Substitution series of an antibody Fv against ribosomal protein bS6

The target was bS6 from Halobacteroidaceae, a protein of the small ribosomal subunit. The site lay mainly on its β-strands and extended to nearby loops and one helical residue.

Target sequence: MRKYETMFILNSDLEEEATESLVEKLTGVIADNDGELVDVDEWGTKELAYEINDQKAGYYTVVNFEGTPATVNELKRNYKINDNVMRYIVLRDE

Starting Fv: VH: QVQLVQSGAEVKKPGSSVKVSCKASGGTDIYVAFHWVRQAPGQGLEWIGRIKLKSGKTNYNQKFKGRATITADKSTSTAYMELSSLRSEDTAVYYCARDGDGVMYYLGYWGQGTLVTVSS VL: QIQLTQSPSSLSASVGDRVTITCSASSSVDDVYWYQQKPGKAPKAWIYYTDILESGVPSRFSGSGSGTDYTLTISSLQPEDFATYYCQQAESIEFTFGGGTKVEIK

Predicted complex (target, then binder):
């Protein structure tokens, strides 16, 4: 198990309930793939430093977790396939 | 505009400690980290560590763990870095930097640098 | 942890030249970040997320790459571009910088 930090930015056009559901889905991927959530910090809607597809804002969530390379690979796969995930970063301990 | 202003140059003897401050002005987001980076004369950039302003959580380059202590004051948006047991090879310009606006893990704003000279 | 090797360590070029700087990571990273530093000055944020130019950076600069191999390119070098350029990774908790590439006037 290694320590990781991830940040993902969701489409700010989502309704509050849809945003909440997507955050739960993405954080759930970690637990479902042999990971353990340490902290979930929802920053909420913030202005972007740059525009992504004409969006000037996004919904930011930062998650600290423990997992394996398989945990991270599945998390990244889920980020890539969801059109409402605008950007993400994963920081690992190496 | 965000500006990072650091404390003035220091001359120190081997074995002593130095504490450098970095104050952010011009509006401050609490969802940022402050980083410390040093540059010895004629050398490249070396990351020392960071502190997340909201949580106070720190991470250090293993090289400096045990000698560097990074702290912050949320109310004044000021970060500090203390380096103990100074050696001549610690002579460098010490920069503070802050995360860019909405871009975590990227050093978007830089202070002017603080020269720390360690000599007997 | 993740080492970044910049190449070349220095280069001499003329105004108008096309310049390419490389940054090779010891293991795969999702993105690199670039900084410009002029002598006696603090570094400036230059390119983030591999290919997004910081505000005020001229369009003659571009970034690209993936995995372990990243580049910064200047399509037509200008006098104000003579500086040292550093890449940085944030894939691991301990950030690392490349050793720098000094771009000098020929």

Heavy- and light-chain residues carry the prefixes H: and L:, target residues have none, and numbering is sequential along each chain. All structures and changes in binding were predicted computationally, and none was measured in the laboratory. Each step began from the best design so far and was compared with it, and substitutions were carried forward only where stated.

Step 1. H:D29G underperformed the starting design in silico. H:D29, in CDR-H1, had formed a salt bridge with K46, and the glycine variant could not be placed reliably on the target. Loss of the charge pair, added loop flexibility or both may have been responsible.

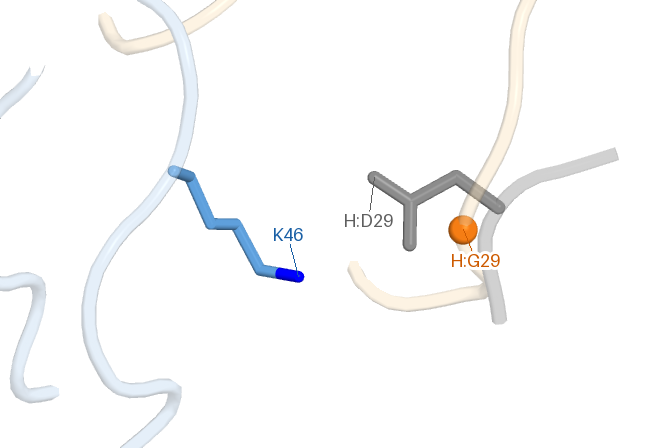
H:D29G beside K46, with the old side chain in gray, the new residue in orange and the target in blue. Only one of the repeated predictions is pictured each time, with dashes for its possible hydrogen bonds; the text follows the consensus of the predictions, so the two can differ.

Step 2. L:D30S + L:Y49L sharply decreased predicted affinity. L:D30 (CDR-L1) had paired with K76, and L:Y49 (CDR-L2) had rested against Y50 and R87. Lacking both a charge and an aromatic ring, the variant had no dependable binding mode, and the two effects could not be separated.

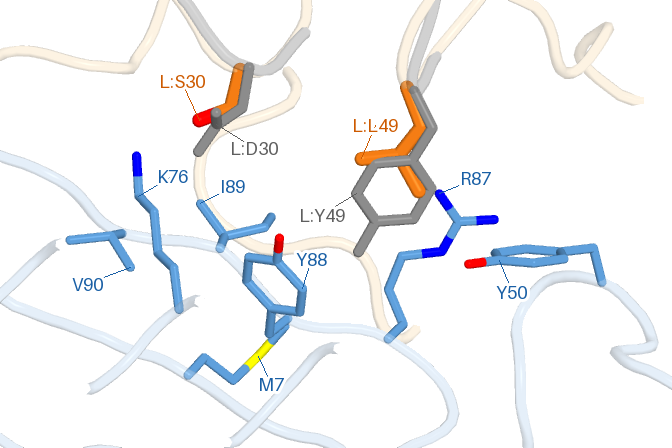
L:D30S + L:Y49L superimposed on the earlier pose, near Y50, K76 and R87.

Step 3. L:E91D left predicted affinity essentially unchanged. This CDR-L3 residue kept its backbone hydrogen bond with R92, but the shorter side chain lost the salt bridge to K76, suggesting that this bridge contributed little.

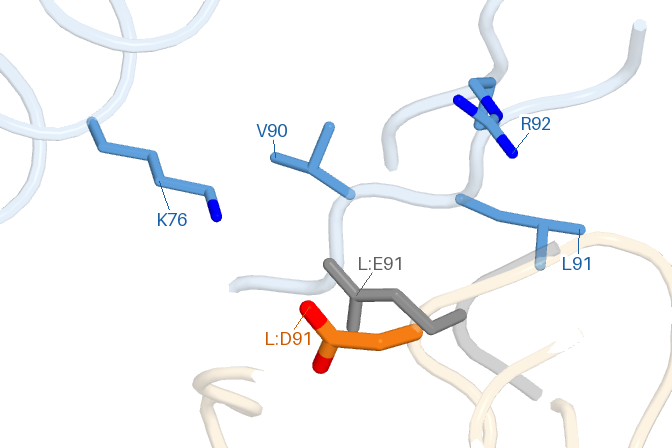
L:E91D with K76, V90, L91 and R92.

Step 4. H:G102M + L:E91Y gave a poorer predicted binder. The backbone of H:G102 (CDR-H3) had hydrogen-bonded to Y60, and L:E91 had engaged K76 and R92. Either bulky replacement may have fitted badly, but the modelled complex was too uncertain to tell.

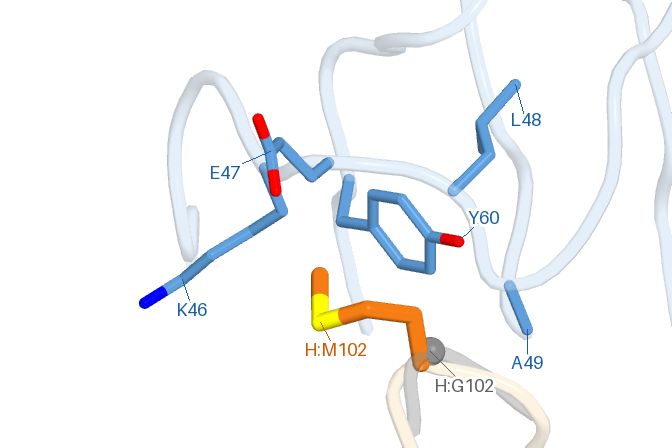
H:G102M near L48, A49 and Y60.

Step 5. H:D29K + H:M104Q underperformed by a wide margin in silico, and no reliable pose emerged. Lysine reversed the charge facing K46, while glutamine put a polar amide where H:M104 (CDR-H3) had nestled against M7, W43 and V62. Either mismatch could have contributed.

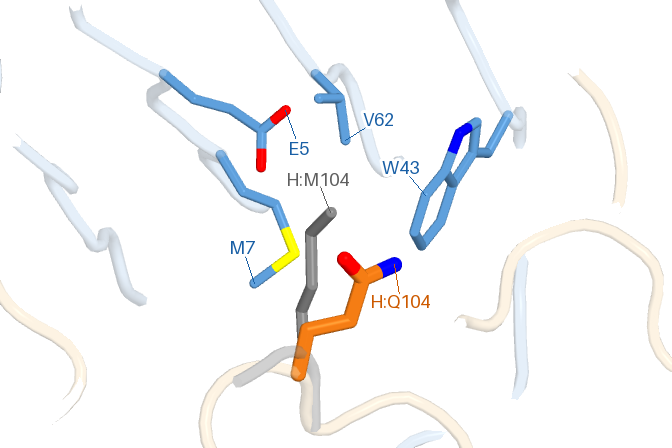
H:M104Q superimposed on the earlier pose, near M7, W43 and V62.

Step 6. L:Y49W increased predicted affinity and was carried forward. Tryptophan preserved the packing against Y50 and R87 and also reached the target's I52. Its larger ring probably covered more of this partly nonpolar surface.

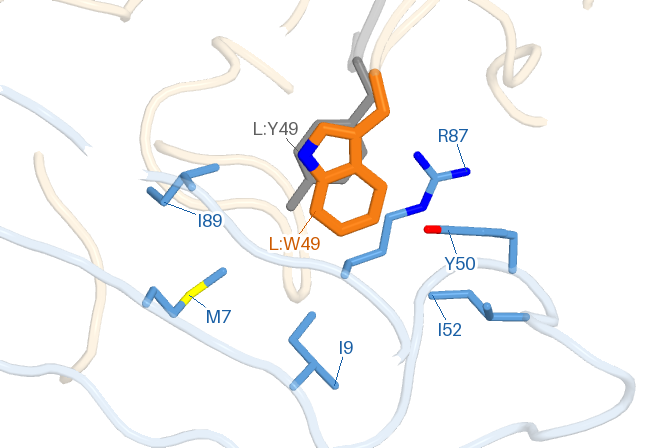
L:Y49W with target residues Y50, I52 and R87.

Step 7. L:W49L produced a much poorer predicted binder. The indole that had spanned Y50, I52 and R87 was removed, and the orientation of the Fv became uncertain. Hydrophobicity alone appeared insufficient without a broad, flat ring.

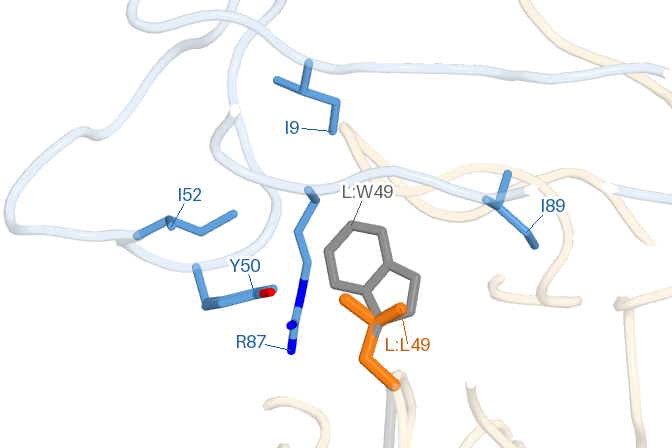
L:W49L with target residues Y50, I52 and R87.

Step 8. With H:Y31F, predicted affinity decreased. The CDR-H1 ring still lay against W43 and now also touched D41, so lost packing was not the evident cause. Removing the hydroxyl may have left too nonpolar a group beside the acidic D41.

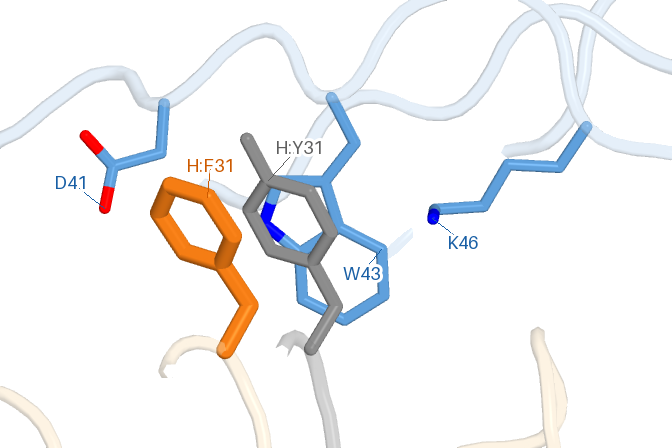
H:Y31F near D41, W43 and K46.

Step 9. L:W49D greatly underperformed in silico and yielded no trustworthy pose. Aspartate could in principle pair with R87, but a small charged group apparently could not replace aromatic packing across Y50, I52 and R87.

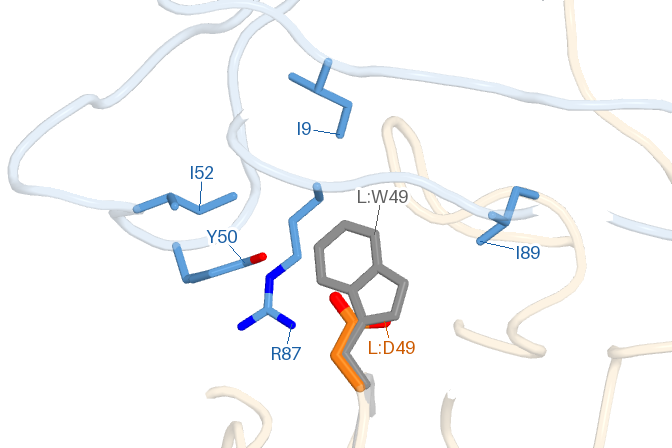
L:W49D superimposed on the earlier pose, near target residues Y50, I52 and R87.

Step 10. L:E91D, now in the presence of L:W49, performed on a par with the best design so far in silico. As in step 3, the K76 salt bridge disappeared while the backbone bond to R92 persisted. Glutamate was retained.

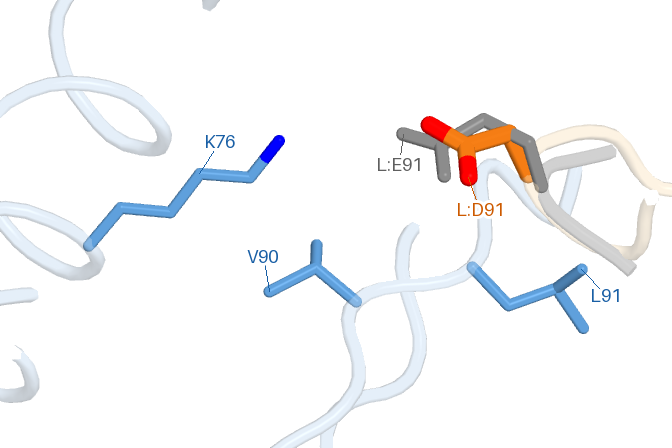
L:E91D with K76, V90 and L91.

Step 11. H:Y31H gave a much better predicted binder and was kept. Like tyrosine, histidine packed against W43, but it also formed a hydrogen bond to it. Elsewhere, H:R50 gained a salt bridge with E5, L:S92 met R92, and L:F95 met L91. The smaller polar ring may have let both chains settle more closely on the target.

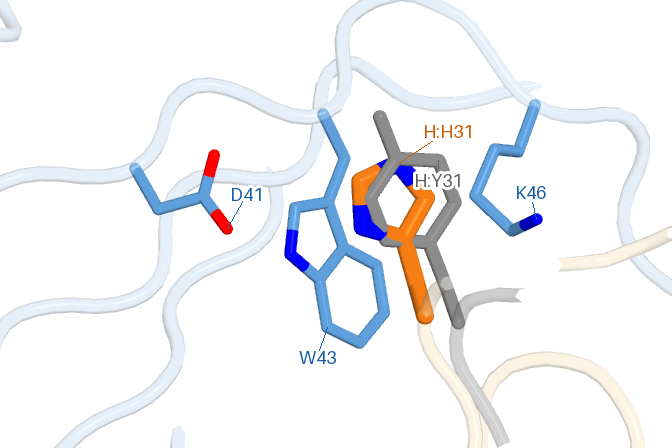
H:Y31H near D41, W43 and K46.

Step 12. H:G102E + L:Y48W decreased predicted affinity. Glutamate kept the backbone bond to Y60, packed against L48 and A49, and hydrogen-bonded to the A49 backbone. The framework tryptophan lay against Y50, as tyrosine had. L:W49 gained contacts with M7 and I9, whereas H:M104 lost I89. These changes, mostly gains, did not explain the result.

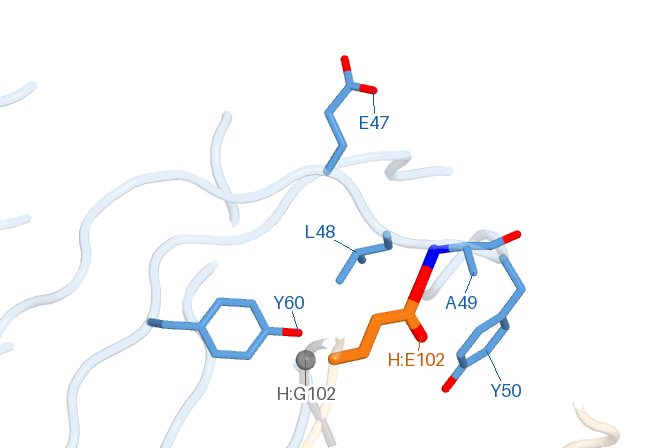
H:G102E near L48, A49 and Y60.

Step 13. H:D29K + L:A90S made the Fv a far poorer predicted binder. The K46 salt bridge was lost, and lysine found no stable partner. L:A90 (CDR-L3) had only grazed V90 and L91, and serine grazed L91 alone. Given step 1, the charge reversal was the likelier cause, although it was not tested alone.

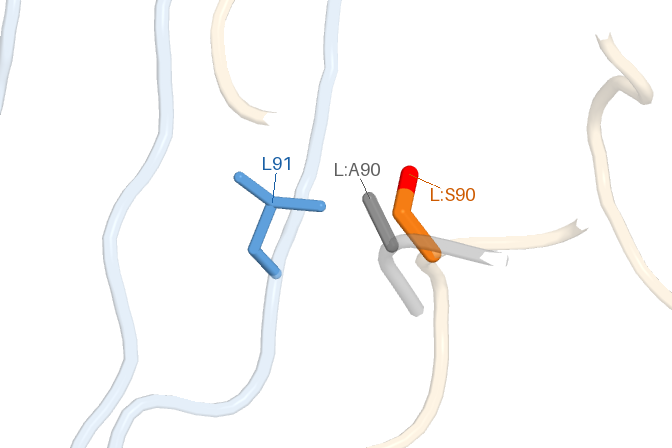
L:A90S beside target residue L91.

Step 14. H:M104P + L:E94P outperformed the best design so far in silico, and both substitutions were carried forward. Methionine had contacted M7, W43, V62 and I89, whereas proline touched only M7, and H:K52 gained a hydrogen bond to N64. Neither L:E94 nor L:P94 (CDR-L3) made persistent contact with the target. Either proline may have stiffened its loop in a favorable shape, but neither could be credited individually.

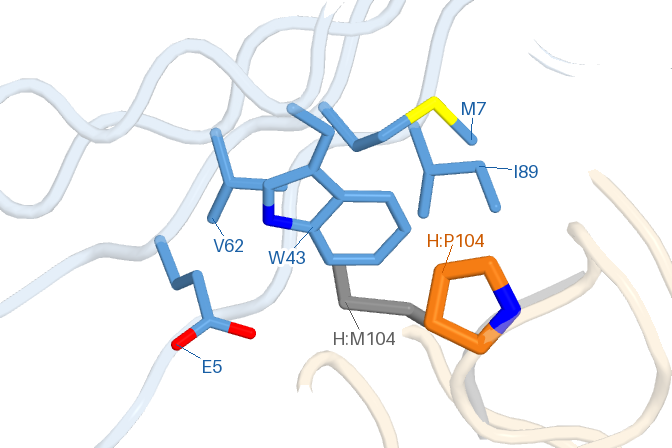
H:M104P near M7, W43, V62 and I89.

Step 15. H:Y105Q made no appreciable difference to predicted affinity and was not kept. The CDR-H3 tyrosine had hydrogen-bonded to E5 and packed against E5, I89 and L91, while glutamine contacted only L91. The bond from H:K52 to N64 and the packing of L:W49 against I89 were also lost, suggesting that these interactions were dispensable.

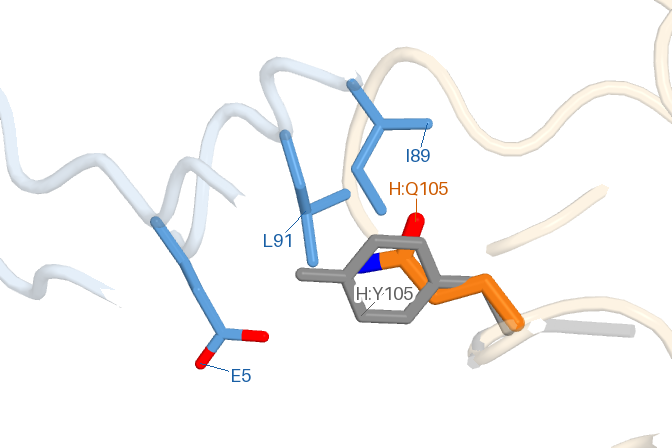
H:Y105Q with E5, I89 and L91.

Step 16. H:Y105R underperformed in silico. Arginine kept the packing against I89 and L91, formed a salt bridge with E5 and bonded to the backbones of E5 and V90. H:K52 lost its bond to N64, but that had been tolerated in step 15. With H:R50 and H:K52 already paired to E5, another positive charge may have been unfavorable.

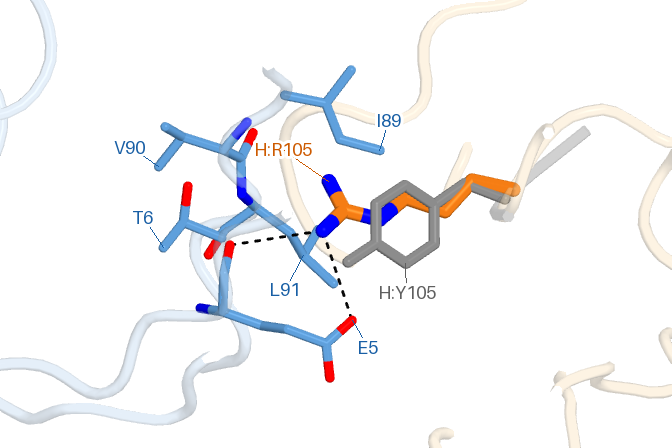
H:Y105R with E5, I89, V90 and L91.

Step 17. Predicted affinity decreased with H:P104T. Threonine lay against W43 instead of M7, and H:K52 again lost its bond to N64. The result was consistent with a preference for a nonpolar or conformationally restricted residue, although it did not establish that proline was better than methionine.

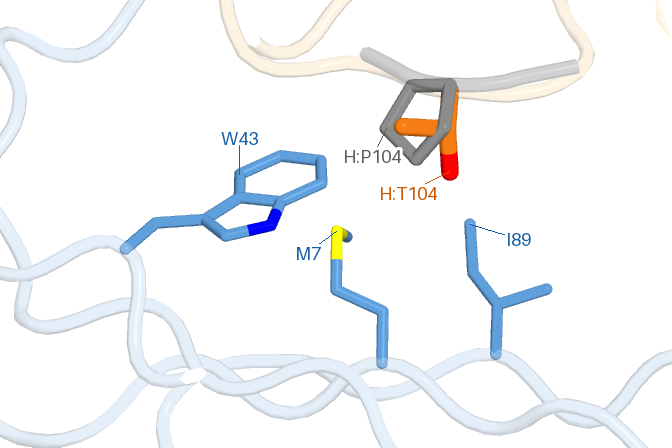
H:P104T near M7, W43 and I89.

The best design overall came from step 14 and carried H:Y31H + H:M104P + L:Y49W + L:E94P. It was a far better predicted binder than the starting Fv, and its interface was modelled with confidence.

Final Fv: VH: QVQLVQSGAEVKKPGSSVKVSCKASGGTDIHVAFHWVRQAPGQGLEWIGRIKLKSGKTNYNQKFKGRATITADKSTSTAYMELSSLRSEDTAVYYCARDGDGVPYYLGYWGQGTLVTVSS VL: QIQLTQSPSSLSASVGDRVTITCSASSSVDDVYWYQQKPGKAPKAWIYWTDILESGVPSRFSGSGSGTDYTLTISSLQPEDFATYYCQQAESIPFTFGGGTKVEIK

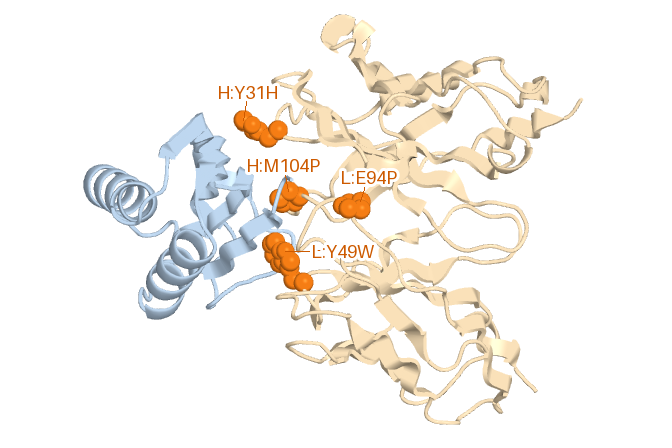
The final complex, with the target in pale blue, the Fv in pale orange and side chains that differ from the start as orange spheres.

Taken together, the predictions favored two ring-bearing anchors. One was the small polar ring of H:H31, which both packed against and hydrogen-bonded to W43. The other was the broad aromatic L:W49, which lay against R87 and I89 in the final model, while L:Y48 and L:I52 covered Y50. The predictions also favored an acid, H:D29, opposite K46 and a nonpolar residue, H:P104, against M7, the latter introduced together with L:P94.

Further charge pairs joined H:R50 and H:K52 to E5, H:K54 to D41 and L:D30 to K76, although none was tested alone. Backbone hydrogen bonds linked CDR-L3 to R92 and H:G102 to Y60. L:E91 tolerated aspartate, and H:Y105 tolerated glutamine.

The predictions disfavored removing the acid at H:D29, replacing L:W49 with leucine or aspartate, and placing phenylalanine at H:31, threonine at H:104 or arginine at H:105. Larger residues at H:102 also underperformed in silico, but were tested only alongside other substitutions. Added contacts did not by themselves increase predicted affinity, which appeared to depend more on matching each side chain's shape and polarity to its part of the site.